# Designing a nanobody against a bacterial DUF3597 protein

The target is a bacterial DUF3597 domain-containing protein, or possibly one domain of it.

Target sequence: MGILSTIFSKIFPSSHPTQNDAANTTAPASDTGVVAGQVTPLVDVEAILNDMAAKNPQKLNWQTSIVDLMKLLDLDSSLAARKELATELLYQGDTNDSAAMNIWLHKQVMAKLAENGGKVPDALKN

Starting nanobody, numbered sequentially rather than by an antibody scheme: QVQLVESGGGLVQAGGSLRLSCAASGFTFSTADFYWYRQAPGKEREWVAAIYSSGSTTEYADSVKGRFTISRDNAKNTVYLQMNSLKPEDTAVYYCYVIASGDYWGQGTQVTVSA

Backbone model:
Amino acid sequence: MGILSTIFSKIFPSSHPTQNDAANTTAPASDTGVVAGQVTPLVDVEAILNDMAAKNPQKLNWQTSIVDLMKLLDLDSSLAARKELATELLYQGDTNDSAAMNIWLHKQVMAKLAENGGKVPDALKN
Amino acid sequence: QVQLVESGGGLVQAGGSLRLSCAASGFTFSTADFYWYRQAPGKEREWVAAIYSSGSTTEYADSVKGRFTISRDNAKNTVYLQMNSLKPEDTAVYYCYVIASGDYWGQGTQVTVSA
């Protein structure tokens, strides 16, 4: 299980469909009139993460810090773990530039949450 | 408005020590991640150290591990870089950098290490 999948499992409920579930949905047949659209309720990622932050005794800034986001989710937030996540997400930058890598990782994780049915603030996806 | 003001740079002999300070204002200091960068003449800016909001998590570039220590004082809204066993190759302009509602740089402070 990759680091990104673990992040999803900590935020999304276990019944939440993934992109692979959407691939099982067939296009409507033209002569049967079968329409098989699957509408998944958006998961309010901001509300979930804010609730976790309110219960955490340490003030963790998940909105701007990939390190704090990973700590909030009870994940290994070490440099080694963040480099592994960077590899999973196909980061092409300098992994020895910690701030540049961290900014990119945070944006990519938020974008991936949004792509998989998460409602995230627009500022965080860009 | 976000401001970062570095100080503490100067001229020092090889083997000596300097302590840089970065005074921060205009944002919530205690939840921000801070970084030190440096840029030597004719070279690209390079990352030196990071300190995360908890203050207990720090990271260093390999070239400075064991010689430099980053720290923060949330009561004074200040980040420090203690530089020991300085070498001529440490000569650079040192910049404080923060990620808050955007990314912000200080003006830099010159460190010159003579042989």

All structures here are computed, and every binding outcome is a prediction drawn from the modeled interface, not a measurement.

## Round 1: Y35L

After Y35L, the predicted affinity for the target is much lower. The binder's Y35, in CDR1, rests against target S98 and A99 and hydrogen-bonds to N102 on the same helix. Leucine is shorter and has no hydroxyl, so it cannot make that bond, and the model no longer places the nanobody reliably. The starting design remains the parent.

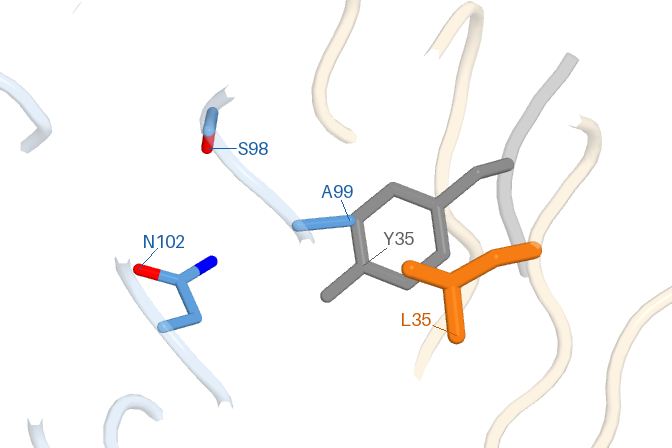
Y35L beside target S98, A99 and N102, with the old side chain gray, the new one orange and target residues blue. Throughout, dashed lines are the polar contacts of just the one model drawn; the text goes by what most predictions agree on, which may be fewer bonds.

## Round 2: T57D and I99Y

The predicted effect of T57D and I99Y on binding is positive. In CDR2, T57 hydrogen-bonds to target K71, and aspartate turns this into a salt bridge. In CDR3, Y99 lies against target I103, as isoleucine did. Elsewhere, binder Y52 loses a hydrogen bond to target S98.

Pairing an acid with the lysine is a plausible source of the gain, but this round cannot separate the replacements. Both go into the new parent.

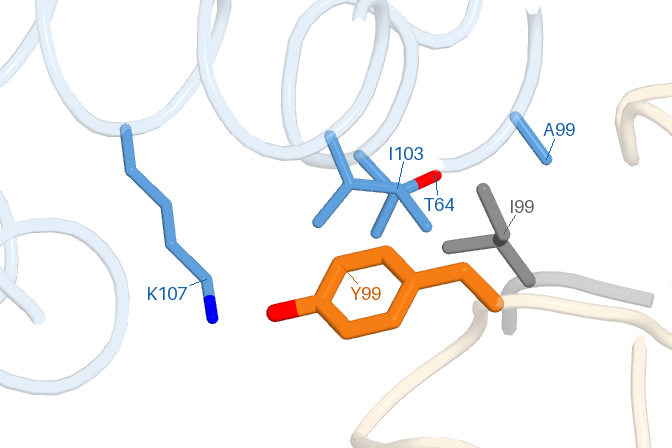
I99Y with target T64, A99, I103 and K107.

## Round 3: T31D and Y99M

Together, T31D and Y99M seem to hurt predicted binding badly. In CDR1, D31 keeps threonine's contact with target K59 and adds a salt bridge to it. Meanwhile, M99 only grazes target T64 and I103, where tyrosine sat firmly against I103.

Looser packing may outweigh the new charge pair, or the aspartate may carry its own cost. Either way, an added salt bridge does not guarantee a better design. Neither replacement is kept.

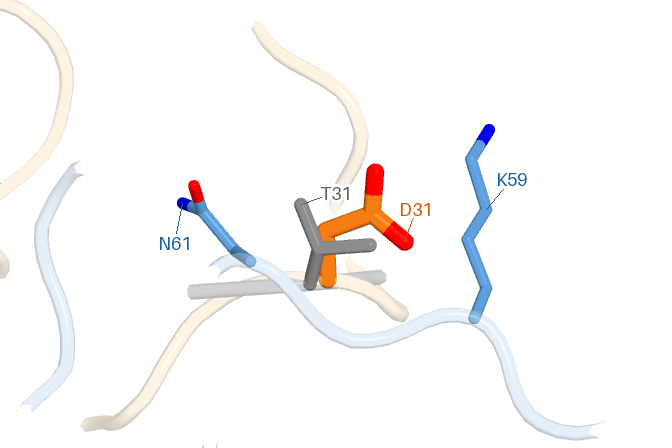
T31D next to target K59 and N61.

## Round 4: Y97H

After Y97H, the modeled affinity is lower. The binder's Y97, in CDR3, covers target A99 and I103, a nonpolar patch on the helix that Y35 also contacts. Histidine is smaller and more polar, and it makes only a glancing contact with I103. The patch probably needs the larger ring, and Y97 stays.

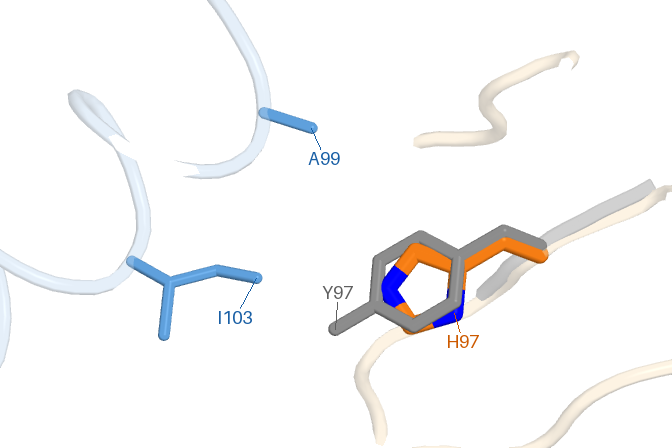
Y97H near target A99 and I103.

## Round 5: Y35R

The computed effect of Y35R on binding is strongly negative. In the parent, Y35 touches target A99 and hydrogen-bonds to N102, while the arginine variant has no dependable docking arrangement. Arginine has reach and can donate hydrogen bonds, but a flexible, charged side chain is presumably a poor substitute for a flat ring here. The parent is unchanged.

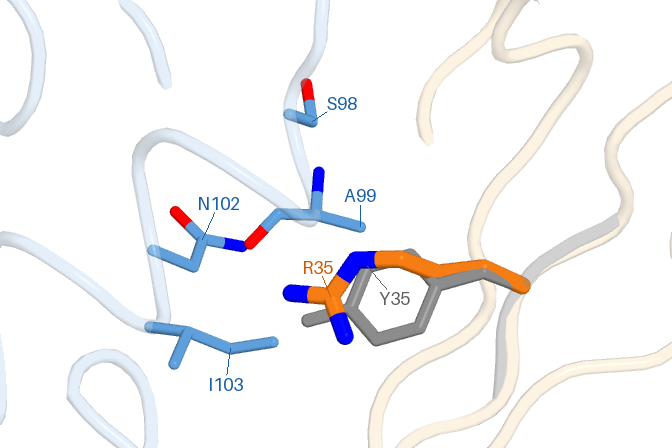
Y35R laid onto the parent's pose, with target S98, A99, N102 and I103.

## Round 6: Y35V

The Y35V change seems to hurt greatly in the prediction, and the model again fails to settle on a binding mode. Valine is short and nonpolar, with no way to bond to target N102. Since leucine, arginine and valine all fare poorly, the site likely needs tyrosine's combination of a ring against target A99 and a polar tip. Y35 is retained.

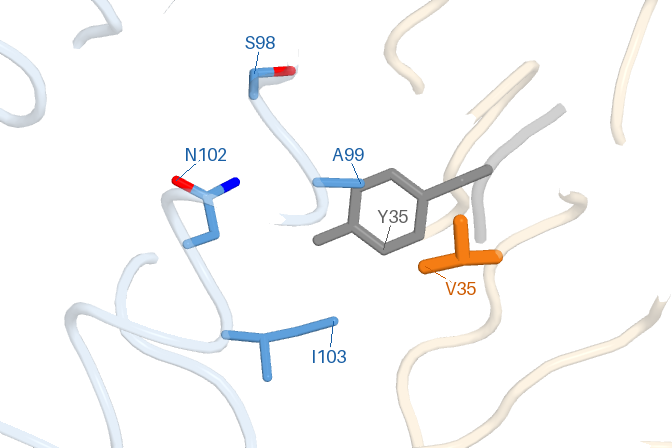
Y35V with target S98, A99, N102 and I103.

## Round 7: E59I

After E59I, the expected affinity is far lower. The binder's E59, in CDR2, lies against target L79, forms a salt bridge with R82 and hydrogen-bonds to S98. Isoleucine might suit the leucine, but it cannot make either polar interaction, and the modeled complex becomes uncertain. The carboxylate looks like an anchor, so the parent keeps it.

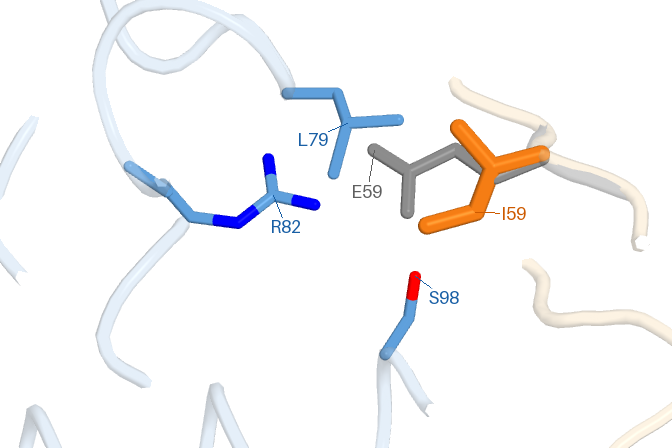
E59I superimposed on the parent's pose, beside target L79, R82 and S98.

## Round 8: T31V and Y52W

The predicted effect of T31V and Y52W on binding is severely negative. In the parent, T31 leans on target K59, while Y52 in CDR2 meets target V67 and hydrogen-bonds to R82 and N102. Both replacements remove a hydroxyl, and tryptophan also adds bulk. Crowding around position 52 is plausible, but without a trustworthy pose or separate variants, the cause stays open. Both are dropped.

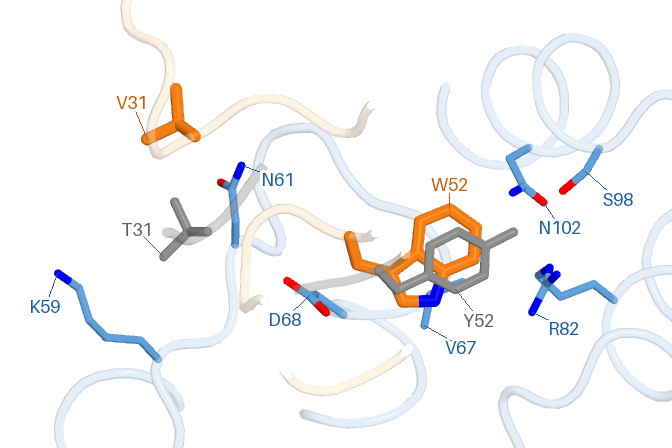
Y52W and T31V among target K59, N61, V67, R82 and N102.

## Round 9: Y99L

The Y99L change seems to do essentially nothing to predicted binding. Leucine sits against target I103 just as tyrosine does, and binder Y52 regains its hydrogen bond to target S98. In this parent, then, a nonpolar side chain that reaches I103 appears sufficient, with or without a ring. With no clear gain, Y99 stays.

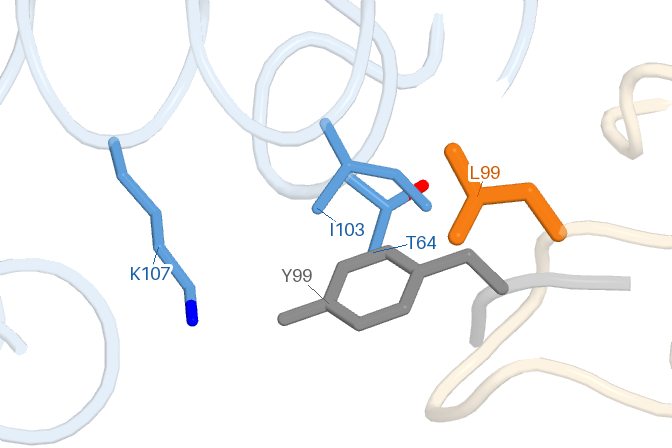
Y99L facing target T64, I103 and K107.

## Round 10: A32Q

After A32Q, the predicted affinity is higher. The binder's A32, in CDR1, has no consistent contact with the target, whereas the longer, polar glutamine brushes loop residues N61 and T64.

Other contacts change too. The backbone of binder T31 gains a hydrogen bond to target N61, and binder Y99 reaches target K107. Binder Y37 loses its packing against target D97, as does binder Y97 against target A99. Glutamine's own contacts are light, so it may work by subtly reseating the nanobody. This variant becomes the parent.

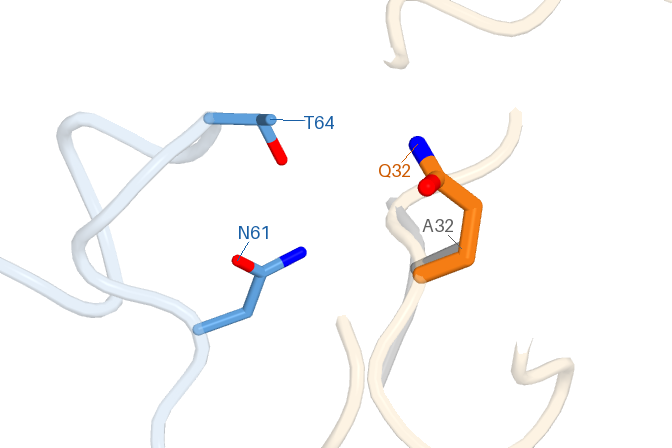
A32Q alongside target N61 and T64.

## Round 11: T31I and Q32S

The modeled effect of T31I and Q32S on binding is negative. I31 keeps the backbone hydrogen bond to target N61, which needs no particular side chain, but now leans on N61 instead of K59. Serine at 32 loses glutamine's light contacts with target N61 and T64.

Binder Y37 recovers its packing against target D97, evidently without compensating. Shortening residue 32 may undo the previous gain, though I31 could contribute. The parent stands.

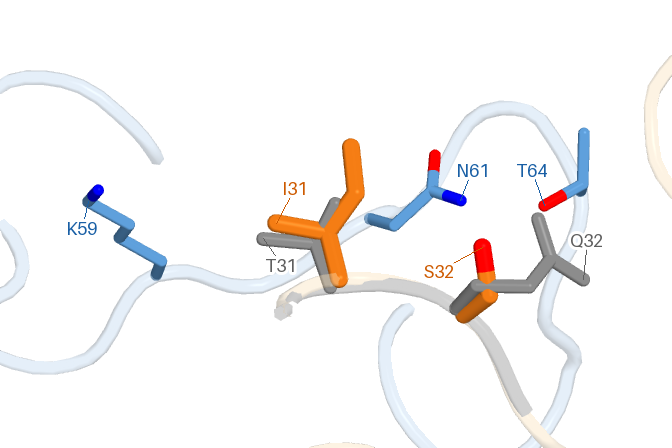
T31I and Q32S near target K59, N61 and T64.

## Round 12: Y35V and Y99M

Combining Y35V and Y99M seems to hurt predicted binding heavily, and no convincing complex emerges. The pair removes the rings that meet target A99 and N102 at one position and I103 and K107 at the other. Y35V alone caused a large drop in round 6, so this says little about methionine. Neither is carried forward.

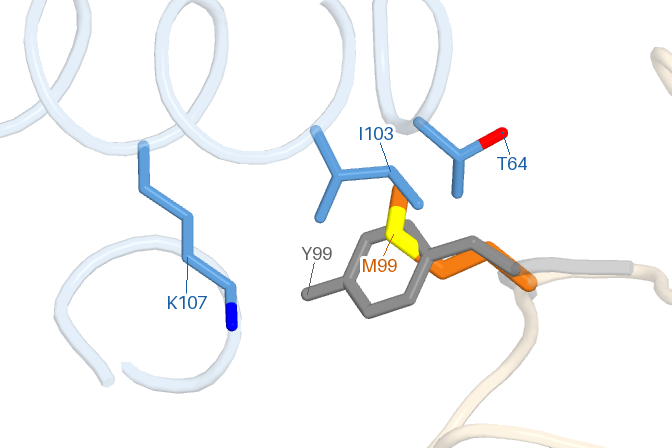
Y99M overlaid on the parent's pose, with target T64, I103 and K107.

## Round 13: Y52L and D57S

After Y52L and D57S, the computed affinity is much lower. Leucine preserves the contact with target V67 but loses tyrosine's hydrogen bond to N102. Serine gives up the salt bridge to target K71 and finds no lasting partner. The nanobody also shifts on the target. CDR2 probably relies on these polar links to hold its position, though their separate shares are unknown. Y52 and D57 stay.

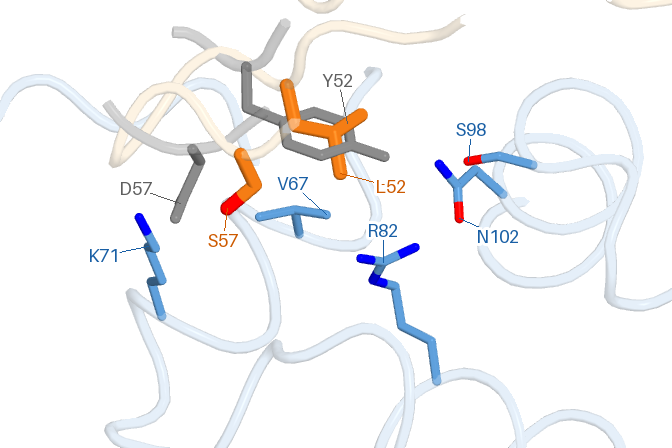
Y52L and D57S with target V67, K71, R82, S98 and N102.

## Round 14: Q32N and Y99F

The expected effect of Q32N and Y99F on binding is negative. Asparagine, one methylene shorter than glutamine, still skims target N61 and T64, but neighboring binder T31 loses its contact with target K59. Phenylalanine keeps target I103 and loses K107. Both replacements shorten a side chain, so reduced reach could explain the decline at either site. The parent is retained.

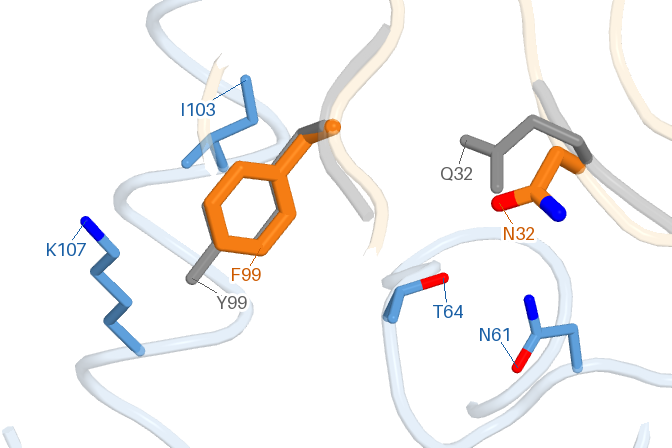
Y99F and Q32N beside target N61, T64, I103 and K107.

## Round 15: D33M

The D33M change seems to hurt a great deal in the prediction. The binder's D33, in CDR1, hydrogen-bonds to target S65 but also sits near the negatively charged target D68. Methionine removes that potential repulsion along with the hydrogen bond, and the pose becomes unreliable. A short, polar side chain apparently matters more here than avoiding the like charge. D33 stays.

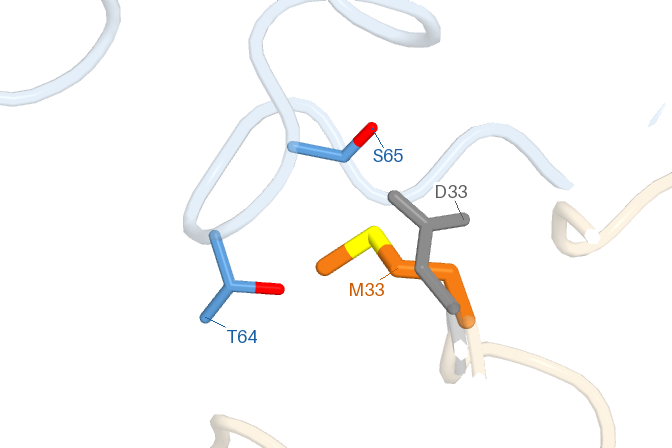
D33M next to target T64 and S65.

## Round 16: Y35L and Y97V

After Y35L and Y97V, the predicted affinity is far lower, with no well-defined bound position. Smaller aliphatic groups replace the tyrosines that contact target A99, N102 and I103, probably leaving that helix poorly covered. Y35L was already very costly alone, so the effect of Y97V cannot be read from this pair. Both are discarded.

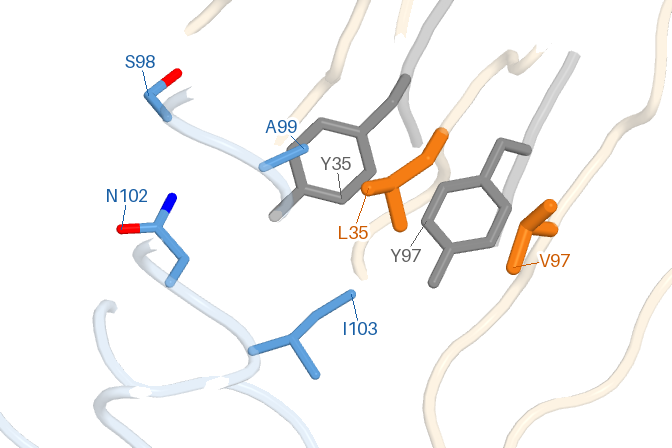
Y35L and Y97V against target S98, A99, N102 and I103.

## Round 17: Y52F and S53V

The computed effect of Y52F and S53V on binding is strongly negative. Phenylalanine still meets target V67 but lacks the hydroxyl that bonds to N102. Next door in CDR2, valine trades serine's hydrogen bond to target D68 for faint contacts with K59 and D68.

Binder Q32 gains a hydrogen bond to target T64, which does not rescue the design. The result suggests that at least one of the two hydroxyls matters, and the parent keeps both.

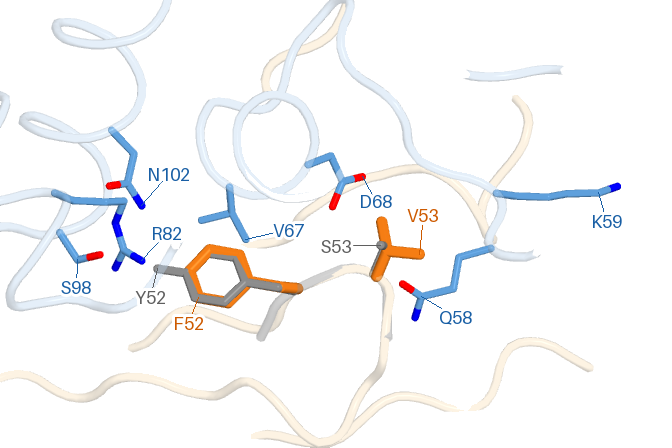
Y52F and S53V among target K59, V67, D68 and N102.

## Round 18: D57E

The D57E change seems to help predicted binding. Both acids form a salt bridge with target K71, so the contacts alone do not explain the gain. Glutamate's extra methylene may let the charges meet with less strain. The replacement is kept.

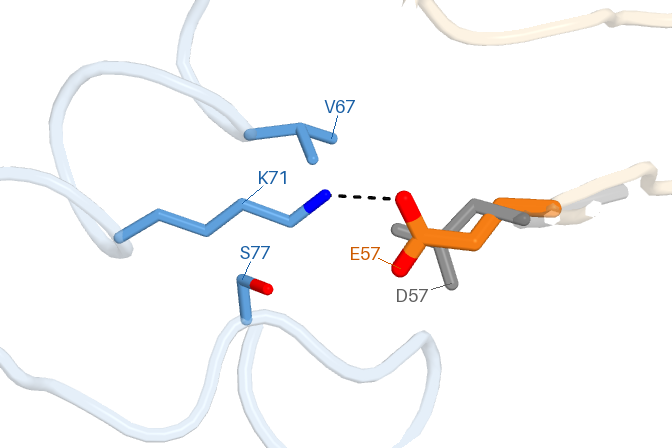
D57E with target V67, K71 and S77.

## The resulting design

The best design overall is the round 18 variant, which differs from the start by A32Q, T57E and I99Y. It is predicted to bind far better than the starting nanobody, and its interface is modeled with confidence.

Final sequence: QVQLVESGGGLVQAGGSLRLSCAASGFTFSTQDFYWYRQAPGKEREWVAAIYSSGSETEYADSVKGRFTISRDNAKNTVYLQMNSLKPEDTAVYYCYVYASGDYWGQGTQVTVSA

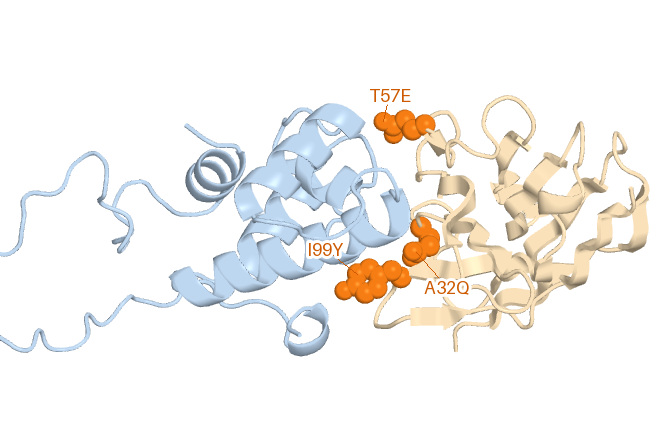
The whole final complex, with the target pale blue, the binder pale orange and side chains that differ from the start as orange spheres.

## What this target wants from a binder

Along the target helix spanning S98 to K107, the predictions favor tyrosines. Binder Y35 meets A99 and N102, and tolerates none of the replacements tried. Binder Y97 covers I103 and does better than histidine. Binder position 99 needs to reach I103 too, with leucine matching tyrosine in an earlier parent. Framework residues Y37 and W47 also contact target A99, but are untested.

In CDR2, the predictions favor acids opposite the target's basic residues: E59 for R82, and E57, ahead of aspartate, for K71. Binder Y52 and S53 supply hydroxyls for target N102 and D68, although their importance is inferred only from paired replacements.

In CDR1, they favor D33 for its hydrogen bond to target S65, and a long, polar Q32 near target N61 and T64. Binder T31, beside target K59, is best left alone on this evidence, though it is never varied by itself.

The main things to avoid are shrinking the tyrosines at 35 and 97 and swapping hydrogen-bonding or charged side chains for purely hydrophobic ones at 33, 52, 53 and 59. In these models, the better designs keep that polar network and extend their reach around it.